Fitting a nanobody to a helical site on a DUF3572 protein

A surface that mixes greasy side chains with charged ones poses a chemical problem: a binder must shield the former from water without leaving the latter buried and unpaired. This mostly helical site, on a DUF3572 domain-containing protein from Aureimonas ureilytica, offered such a mixture. Binding was never measured; all structures and outcomes here were predicted.

Target sequence: MRDRKTRSGKDAETIGIEALSFLASDQDLMQRFLDVTGIEADEVRTLVSHQSFFVGVLDFISAHEPTLMTFCGFAALQPDEVSNARRKLDAGW

Starting nanobody, numbered sequentially along its chain: QVQLQESGGGLVQAGGSLRLSCAASGSDIILLLSGWYRQAPGKEREFVATIAVFGRTNYADSVKGRFTISRDNAKNTVYLQMNSLKPEDTAVYYCAVQGLLFGGSISGAQYWGQGTQVTVSS

The two are predicted to dock like this:
Amino acid sequence: MRDRKTRSGKDAETIGIEALSFLASDQDLMQRFLDVTGIEADEVRTLVSHQSFFVGVLDFISAHEPTLMTFCGFAALQPDEVSNARRKLDAGW
Amino acid sequence: QVQLQESGGGLVQAGGSLRLSCAASGSDIILLLSGWYRQAPGKEREFVATIAVFGRTNYADSVKGRFTISRDNAKNTVYLQMNSLKPEDTAVYYCAVQGLLFGGSISGAQYWGQGTQVTVSS
Repeated sequence: MRDRKTRSGKDAETIGIEALSFLASDQDLMQRFLDVTGIEADEVRTLVSHQSFFVGVLDFISAHEPTLMTFCGFAALQPDEVSNARRKLDAGW
Repeated sequence: QVQLQESGGGLVQAGGSLRLSCAASGSDIILLLSGWYRQAPGKEREFVATIAVFGRTNYADSVKGRFTISRDNAKNTVYLQMNSLKPEDTAVYYCAVQGLLFGGSISGAQYWGQGTQVTVSS
């Protein structure tokens, strides 16, 4: 029996960027992210140059399973691709 | 409110070079992911290259080693340097970006350019 799981093939940076785009598509979700992390809205301009910011984005999404599953649908990802991307971004590689 | 304008297309002989530009204008925007796609007559649009806000690049196998994507953050412009062009590279080239817009709140959107024709003669 062949493996039926469809994988996106997206690299970790793309997944992180799509996660931020997902947050930005929902103003309430984006505001909750900023509130939880203590980030001011205008700080985002600088933070998007840093991989550690995107680790925080993925952590926020993953902390709430319904949000994670909605993001996976949005980005056509499997949940393990999200956890793998988070690990790669955190490692700095 | 954001517009992407491609430029730099044209007619070139095989083996030649062209540099495409894609300038983003209109709103206060940061380009998170920028890319080039192309569509030849009778074919589906295909991925060519992307560059992330970090600078990480990805290329289609058919263009690796010949094409280079780059960006200029000060000008909100992304470039595609195309060397060693082949007739098979003939297509309309489209710029596409995923951006963050800054206004009263942060929002995200995807934008596409209108396309620029590249024709490579043998």

Initially, the binder's L32 (CDR1), V53 (CDR2), and L100, F102 and I106 (CDR3) covered the target's nonpolar I17, L20, M30, A41, V44 and V48. Binder D28 and R56 formed salt bridges with target R45 and E13, respectively. Each round made swaps in the best nanobody so far, called the template.

Round 1 tried L33T/V53I/Q98K, which ranked far worse than the start. Binder L33 had rested on target I17 and V53 on V48, while Q98 had grazed S21. The variant could not be placed reliably, so no new contacts explained the loss, and the template stayed.

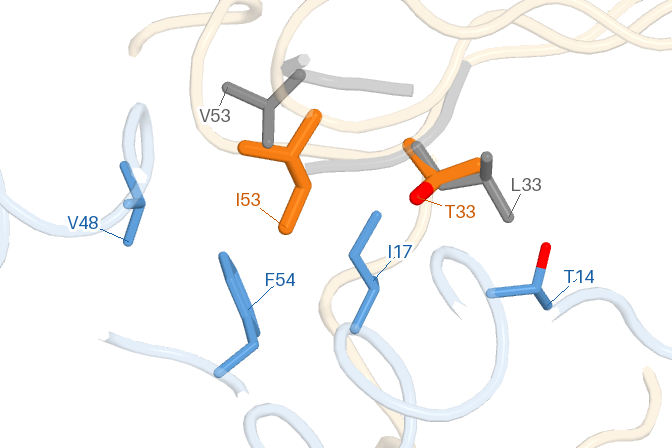
V53I and L33T laid onto the earlier pose near target I17 and V48, with old side chains gray, new ones orange and target residues blue. Here and below, any dashes link polar atoms that lie close in one sampled model; the text counts only contacts that most of the models share.

In round 2, I30V/S105Y/S107T came out ahead in the prediction and became the template. The shorter V30 in CDR1 kept target R45 but lost V48. In CDR3, Y105 lay against target Q27, where serine had made a hydrogen bond, and T107 still only brushed A24. The ring's broad surface may have helped, though no swap was tested alone.

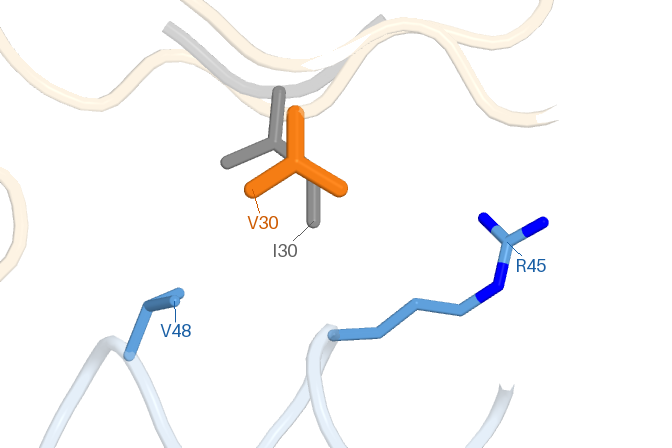
I30V beside target R45 and V48.

Round 3 brought F54S/G108A, and the modelled interaction got stronger. Binder F54 in CDR2 had leaned on target E13, S49, Q51 and the target's own F54; serine instead hydrogen-bonded to E13, which binder A52 now also touched. In CDR3, where glycine had skimmed target A24, A108 fitted against S21 and A24 and made a backbone-to-backbone hydrogen bond with A24. A hydroxyl suits a carboxylate, and alanine stiffens a loop, so either could have contributed. Both were kept.

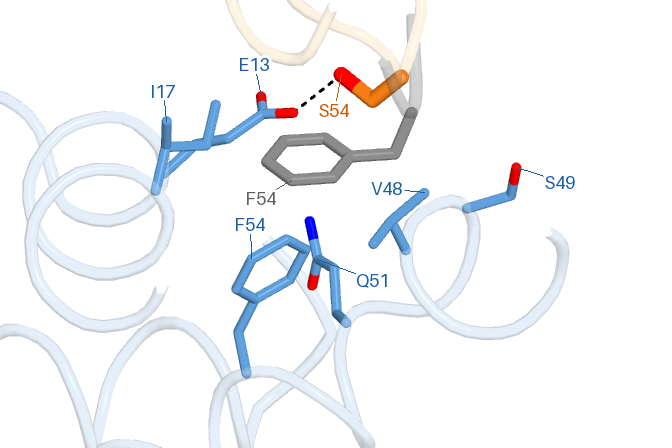
Binder F54S among target E13, S49, Q51 and F54.

With L32F/I106M in round 4, the design was far less likely to bind, by the model, and was dropped. Binder L32 had nestled among target I17, L20 and V48, and I106 among M30, A41 and V44. No dependable pose emerged. Both replacements were hydrophobic, which suggested that shape also mattered in at least one place.

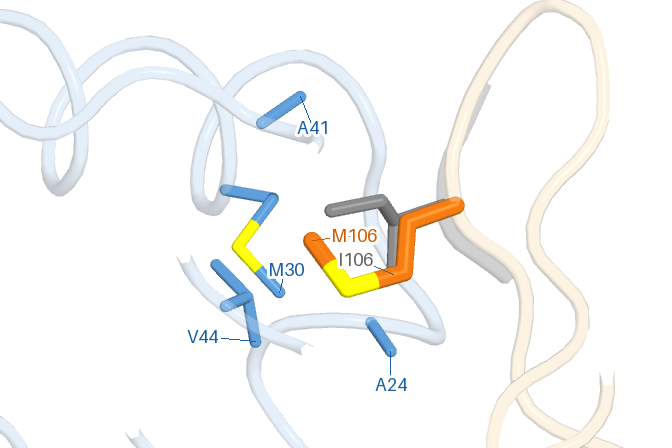
I106M near target M30, A41 and V44.

Round 5 tested L32E/V53T/I106D, which fell far behind in the prediction and was discarded. All three original side chains had lain on nonpolar target surface, and the variant had no trustworthy placement. Burying carboxylates without partners is costly, a plausible reason for the result.

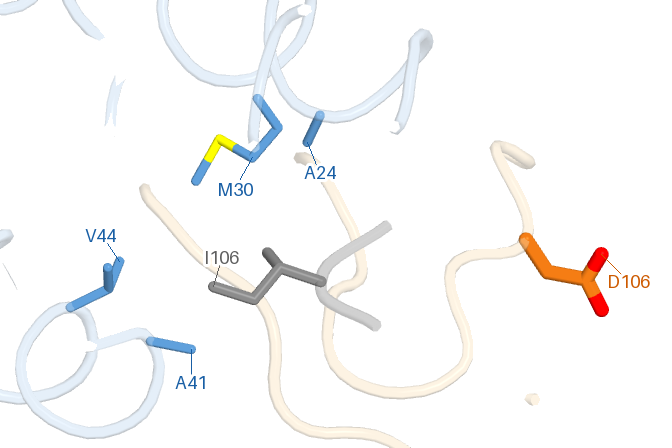
I106D laid onto the earlier pose near target M30, A41 and V44.

L32P/V53P, in round 6, ranked far worse and was not kept. The binder shifted: P32 lost leucine's hold on target I17, L20 and V48, P53 met I17 instead of V48, and binder L31 moved onto target I17, V48 and F54. Proline restricts the backbone and may have reshaped both loops.

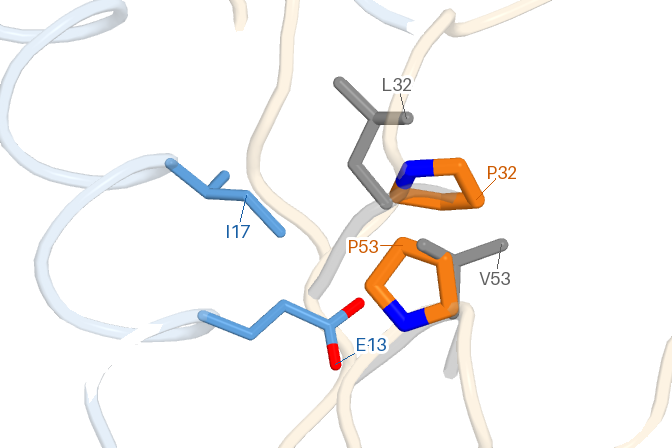
L32P and V53P near target E13 and I17, with the old binder laid onto the new pose.

Round 7 combined A52I/L100Y/A108E and left the design much less likely to bind, by the model. In the template, which was retained, A52 touched target E13, L100 covered L20, and A108 sat against S21 and A24. The new pose was too uncertain to read. Crowding by tyrosine or a charge pressed against the helix were possible causes.

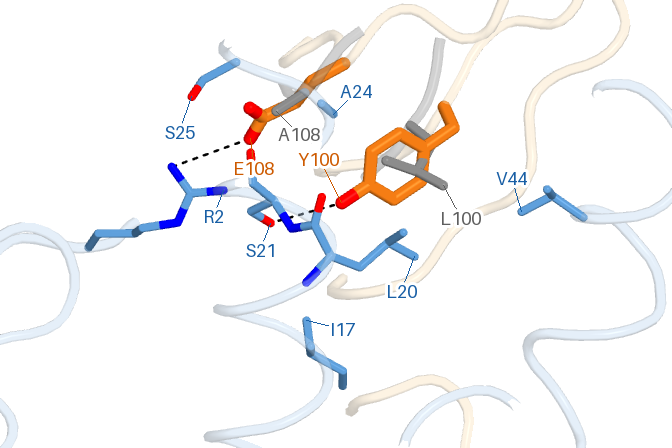
L100Y and A108E near target L20, S21 and A24.

In round 8, V30I/V53A ranked about the same, leaving the template unchanged. Binder position 30 still met target R45 and position 53 still met V48, although A108 lost its backbone hydrogen bond to A24. Both swapped positions seemed to allow some variation in nonpolar size.

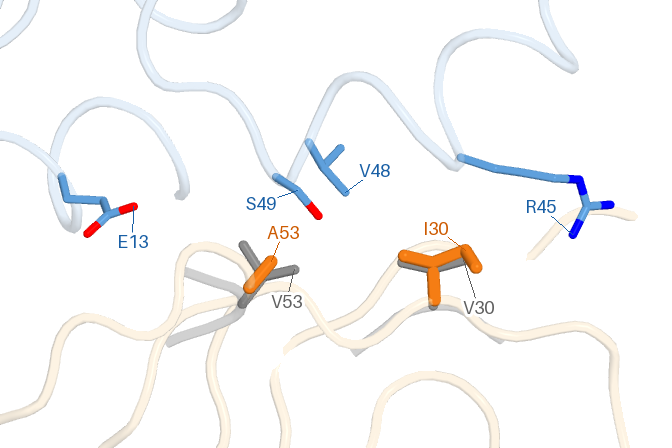
V30I and V53A beside target R45 and V48.

Round 9 introduced V30I/L32T/A52D, and the modelled interaction became much weaker. In a shifted pose, I30 only grazed target R45 and V48, and T32 traded leucine's packing for glancing contact with I17 and S21. D52 lay near the like-charged target E18, whereas alanine had touched E13. Binder L33, S54 and A108 also lost their respective links to I17, E13 and S21. Lost packing and repulsion probably combined, and the swaps were rejected.

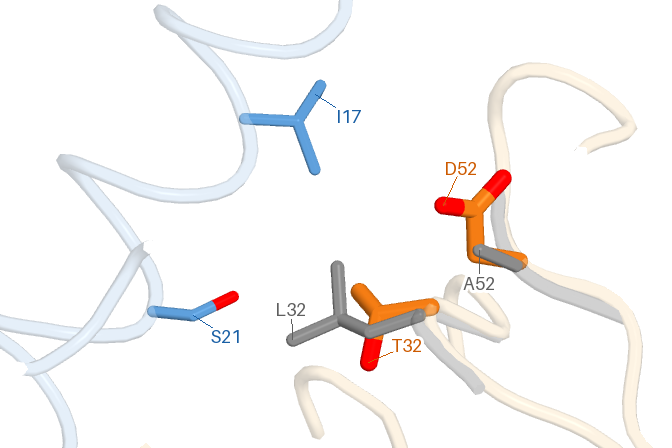
L32T and A52D near target I17 and S21, with the old binder laid onto the new pose.

A52L/Q98K, in round 10, made the design more likely to bind, by the model, and gave a new template. L52 kept alanine's contact with target E13 and reached I17, which binder L33 relinquished. K98 remained peripheral, brushing target I17 as well as E18 and S21. Leucine's longer nonpolar reach was a plausible benefit, but so was a positive charge near E18.

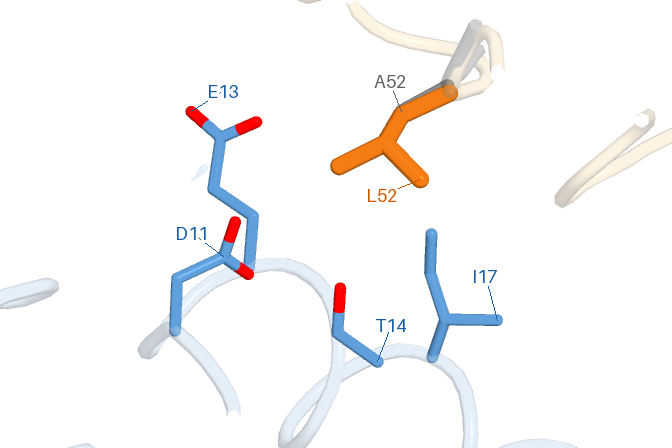
A52L beside target E13, T14 and I17.

Round 11 tried D28E/L32F/F102Y, which came out far behind in the prediction and was set aside. E28 preserved the salt bridge to target R45. F32 kept I17 and L20 but lost V48, while Y102 stayed on R45 and hydrogen-bonded to its backbone but lost V44. As in round 4, phenylalanine may have fitted poorly at position 32, though the lost V44 contact could also have mattered.

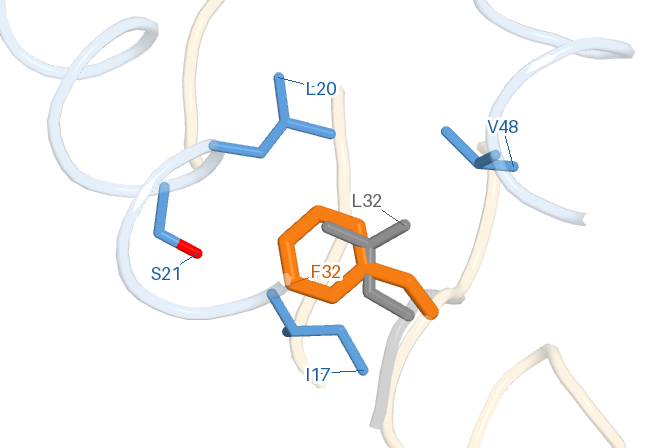
L32F among target I17, L20 and V48.

In round 12, V53I/G104V left the modelled interaction essentially unchanged and was not adopted. I53 rested on target V48 as valine had, and CDR3 position 104 made no lasting contact either way. With V53I and Q98K now both tolerated, suspicion for round 1 fell on L33T, although the template had changed since then.

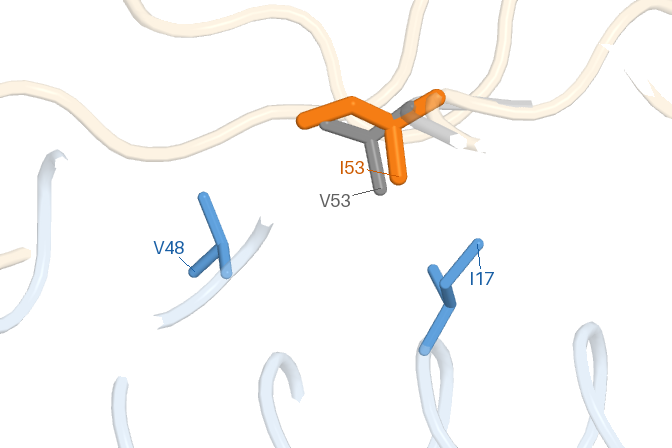
V53I near target I17 and V48.

Round 13 paired R56I/F102H and ranked far worse, so the template stood. I56 in CDR2 gave up arginine's packing and salt bridge with target E13 and touched G92 instead, and binder S54 lost its hydrogen bond to E13. H102 no longer held target V44 or R45. Two separate parts of the interface were thus disturbed, and either might have accounted for the drop.

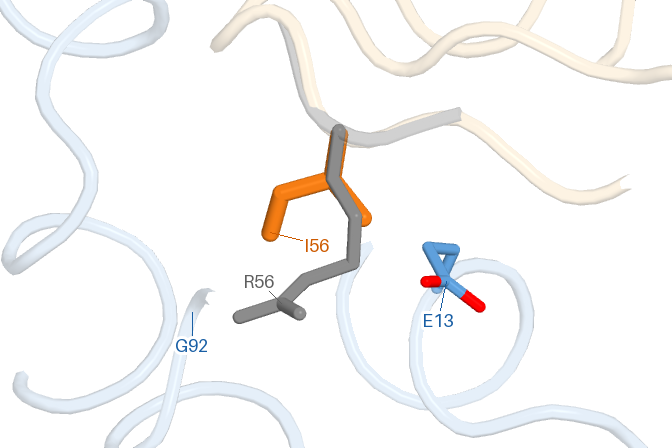
R56I with target E13 and G92, the old binder laid onto the new pose.

With Y105N/A108I in round 14, the modelled interaction got weaker, and neither swap was kept. N105 stayed against target Q27 and added a hydrogen bond. I108 reached L20 as well as S21 and A24, but its backbone bond to A24 disappeared, as did binder R56's salt bridge to E13. The new contacts apparently did not repay those losses.

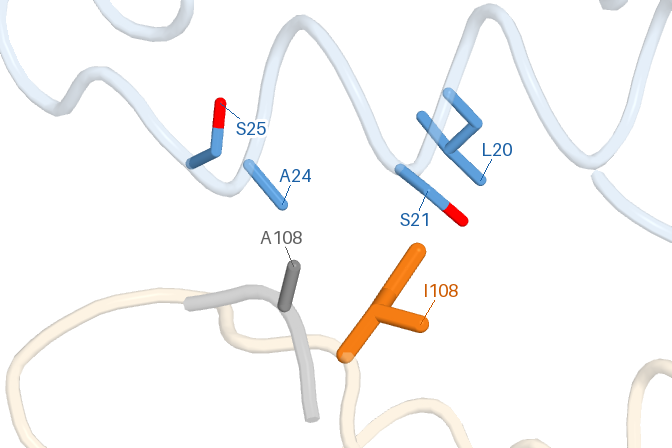
A108I beside target L20, S21 and A24.

Round 15 tested L52M/F102G, which was far less likely to bind, by the model, and was dropped. M52 added target T14 to leucine's contacts with E13 and I17. Glycine, lacking a side chain, let go of V44 and R45, and binder Y105 came off Q27. Removal of the ring seemed the likelier cause.

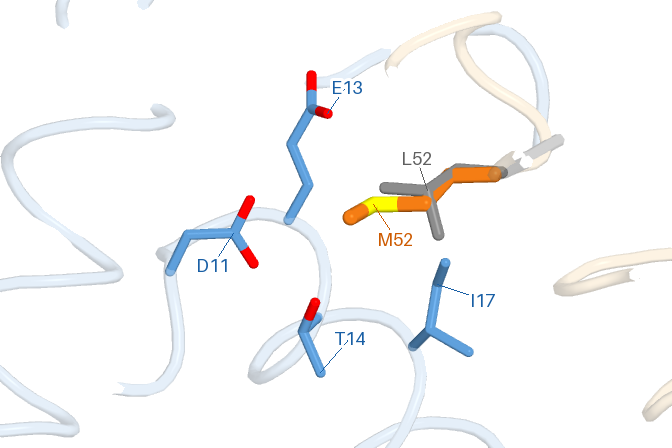
L52M beside target E13, T14 and I17.

Y105T/A108L, in round 16, came out about level in the prediction, and the template remained. T105 scarcely reached target Q27, but the backbone of binder I106 gained a hydrogen bond to it. L108 kept alanine's contacts and added S25, while R56 lost its salt bridge to E13. Unlike isoleucine, leucine preserved the backbone bond to A24, perhaps explaining the milder result.

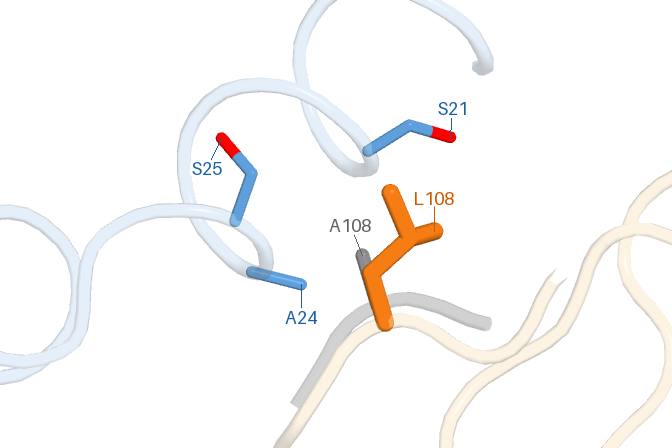
A108L beside target S21, A24 and S25.

Round 17 brought L52W/Y105L, which ranked about even with the template and did not replace it. W52 kept target E13, left I17, touched D11 and hydrogen-bonded to T14, while L105 lay on Q27 as tyrosine had. Binder L33 regained I17, V53 reached target F54, and the I106 backbone bonded to Q27, but L32 lost L20. Gains and losses appeared to cancel.

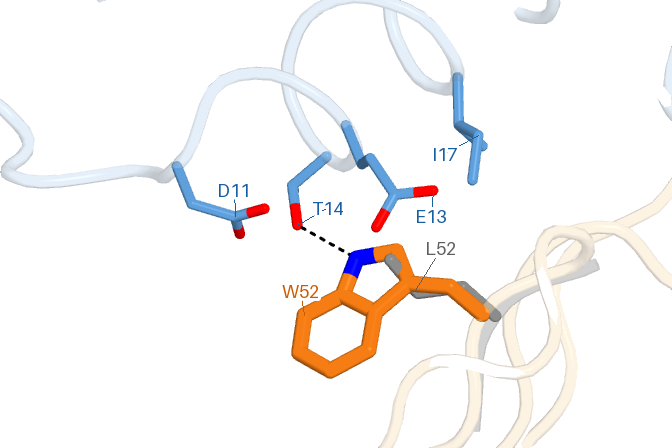
L52W among target D11, E13, T14 and I17.

The best design overall was the template from round 10, carrying I30V/A52L/F54S/Q98K/S105Y/S107T/G108A. It ranked far better than the start, and its interface was predicted with confidence.

Final sequence: QVQLQESGGGLVQAGGSLRLSCAASGSDIVLLLSGWYRQAPGKEREFVATILVSGRTNYADSVKGRFTISRDNAKNTVYLQMNSLKPEDTAVYYCAVKGLLFGGYITAAQYWGQGTQVTVSS

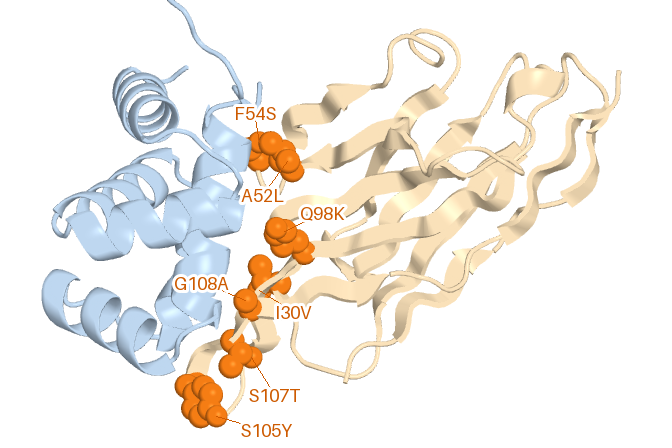
The final complex, with the target pale blue, the binder pale orange and side chains that differ from the start as orange spheres.

The predictions favored a binder with well-fitted hydrophobic side chains at its core: L32 on target I17, L20 and V48, L100 on L20, F102 on V44 and R45, and I106 on M30, A41 and V44. Every variant that altered one of these ranked far worse, though always alongside other swaps. Around that core, they favored partners for the target's charges, with binder D28 facing R45, and R56 and the small, polar S54 facing E13.

The preferred design also had leucine at binder position 52, reaching target I17, and alanine at 108, bonded through its backbone to A24. Positions 30 and 53 accepted modest aliphatic changes, and 105 accepted several side chains near target Q27. The predictions argued against acids on the nonpolar patch or near target E18, prolines at binder positions 32 and 53, an aromatic or polar replacement for L32, and giving up F102. Added contacts alone did not reliably improve the ranking.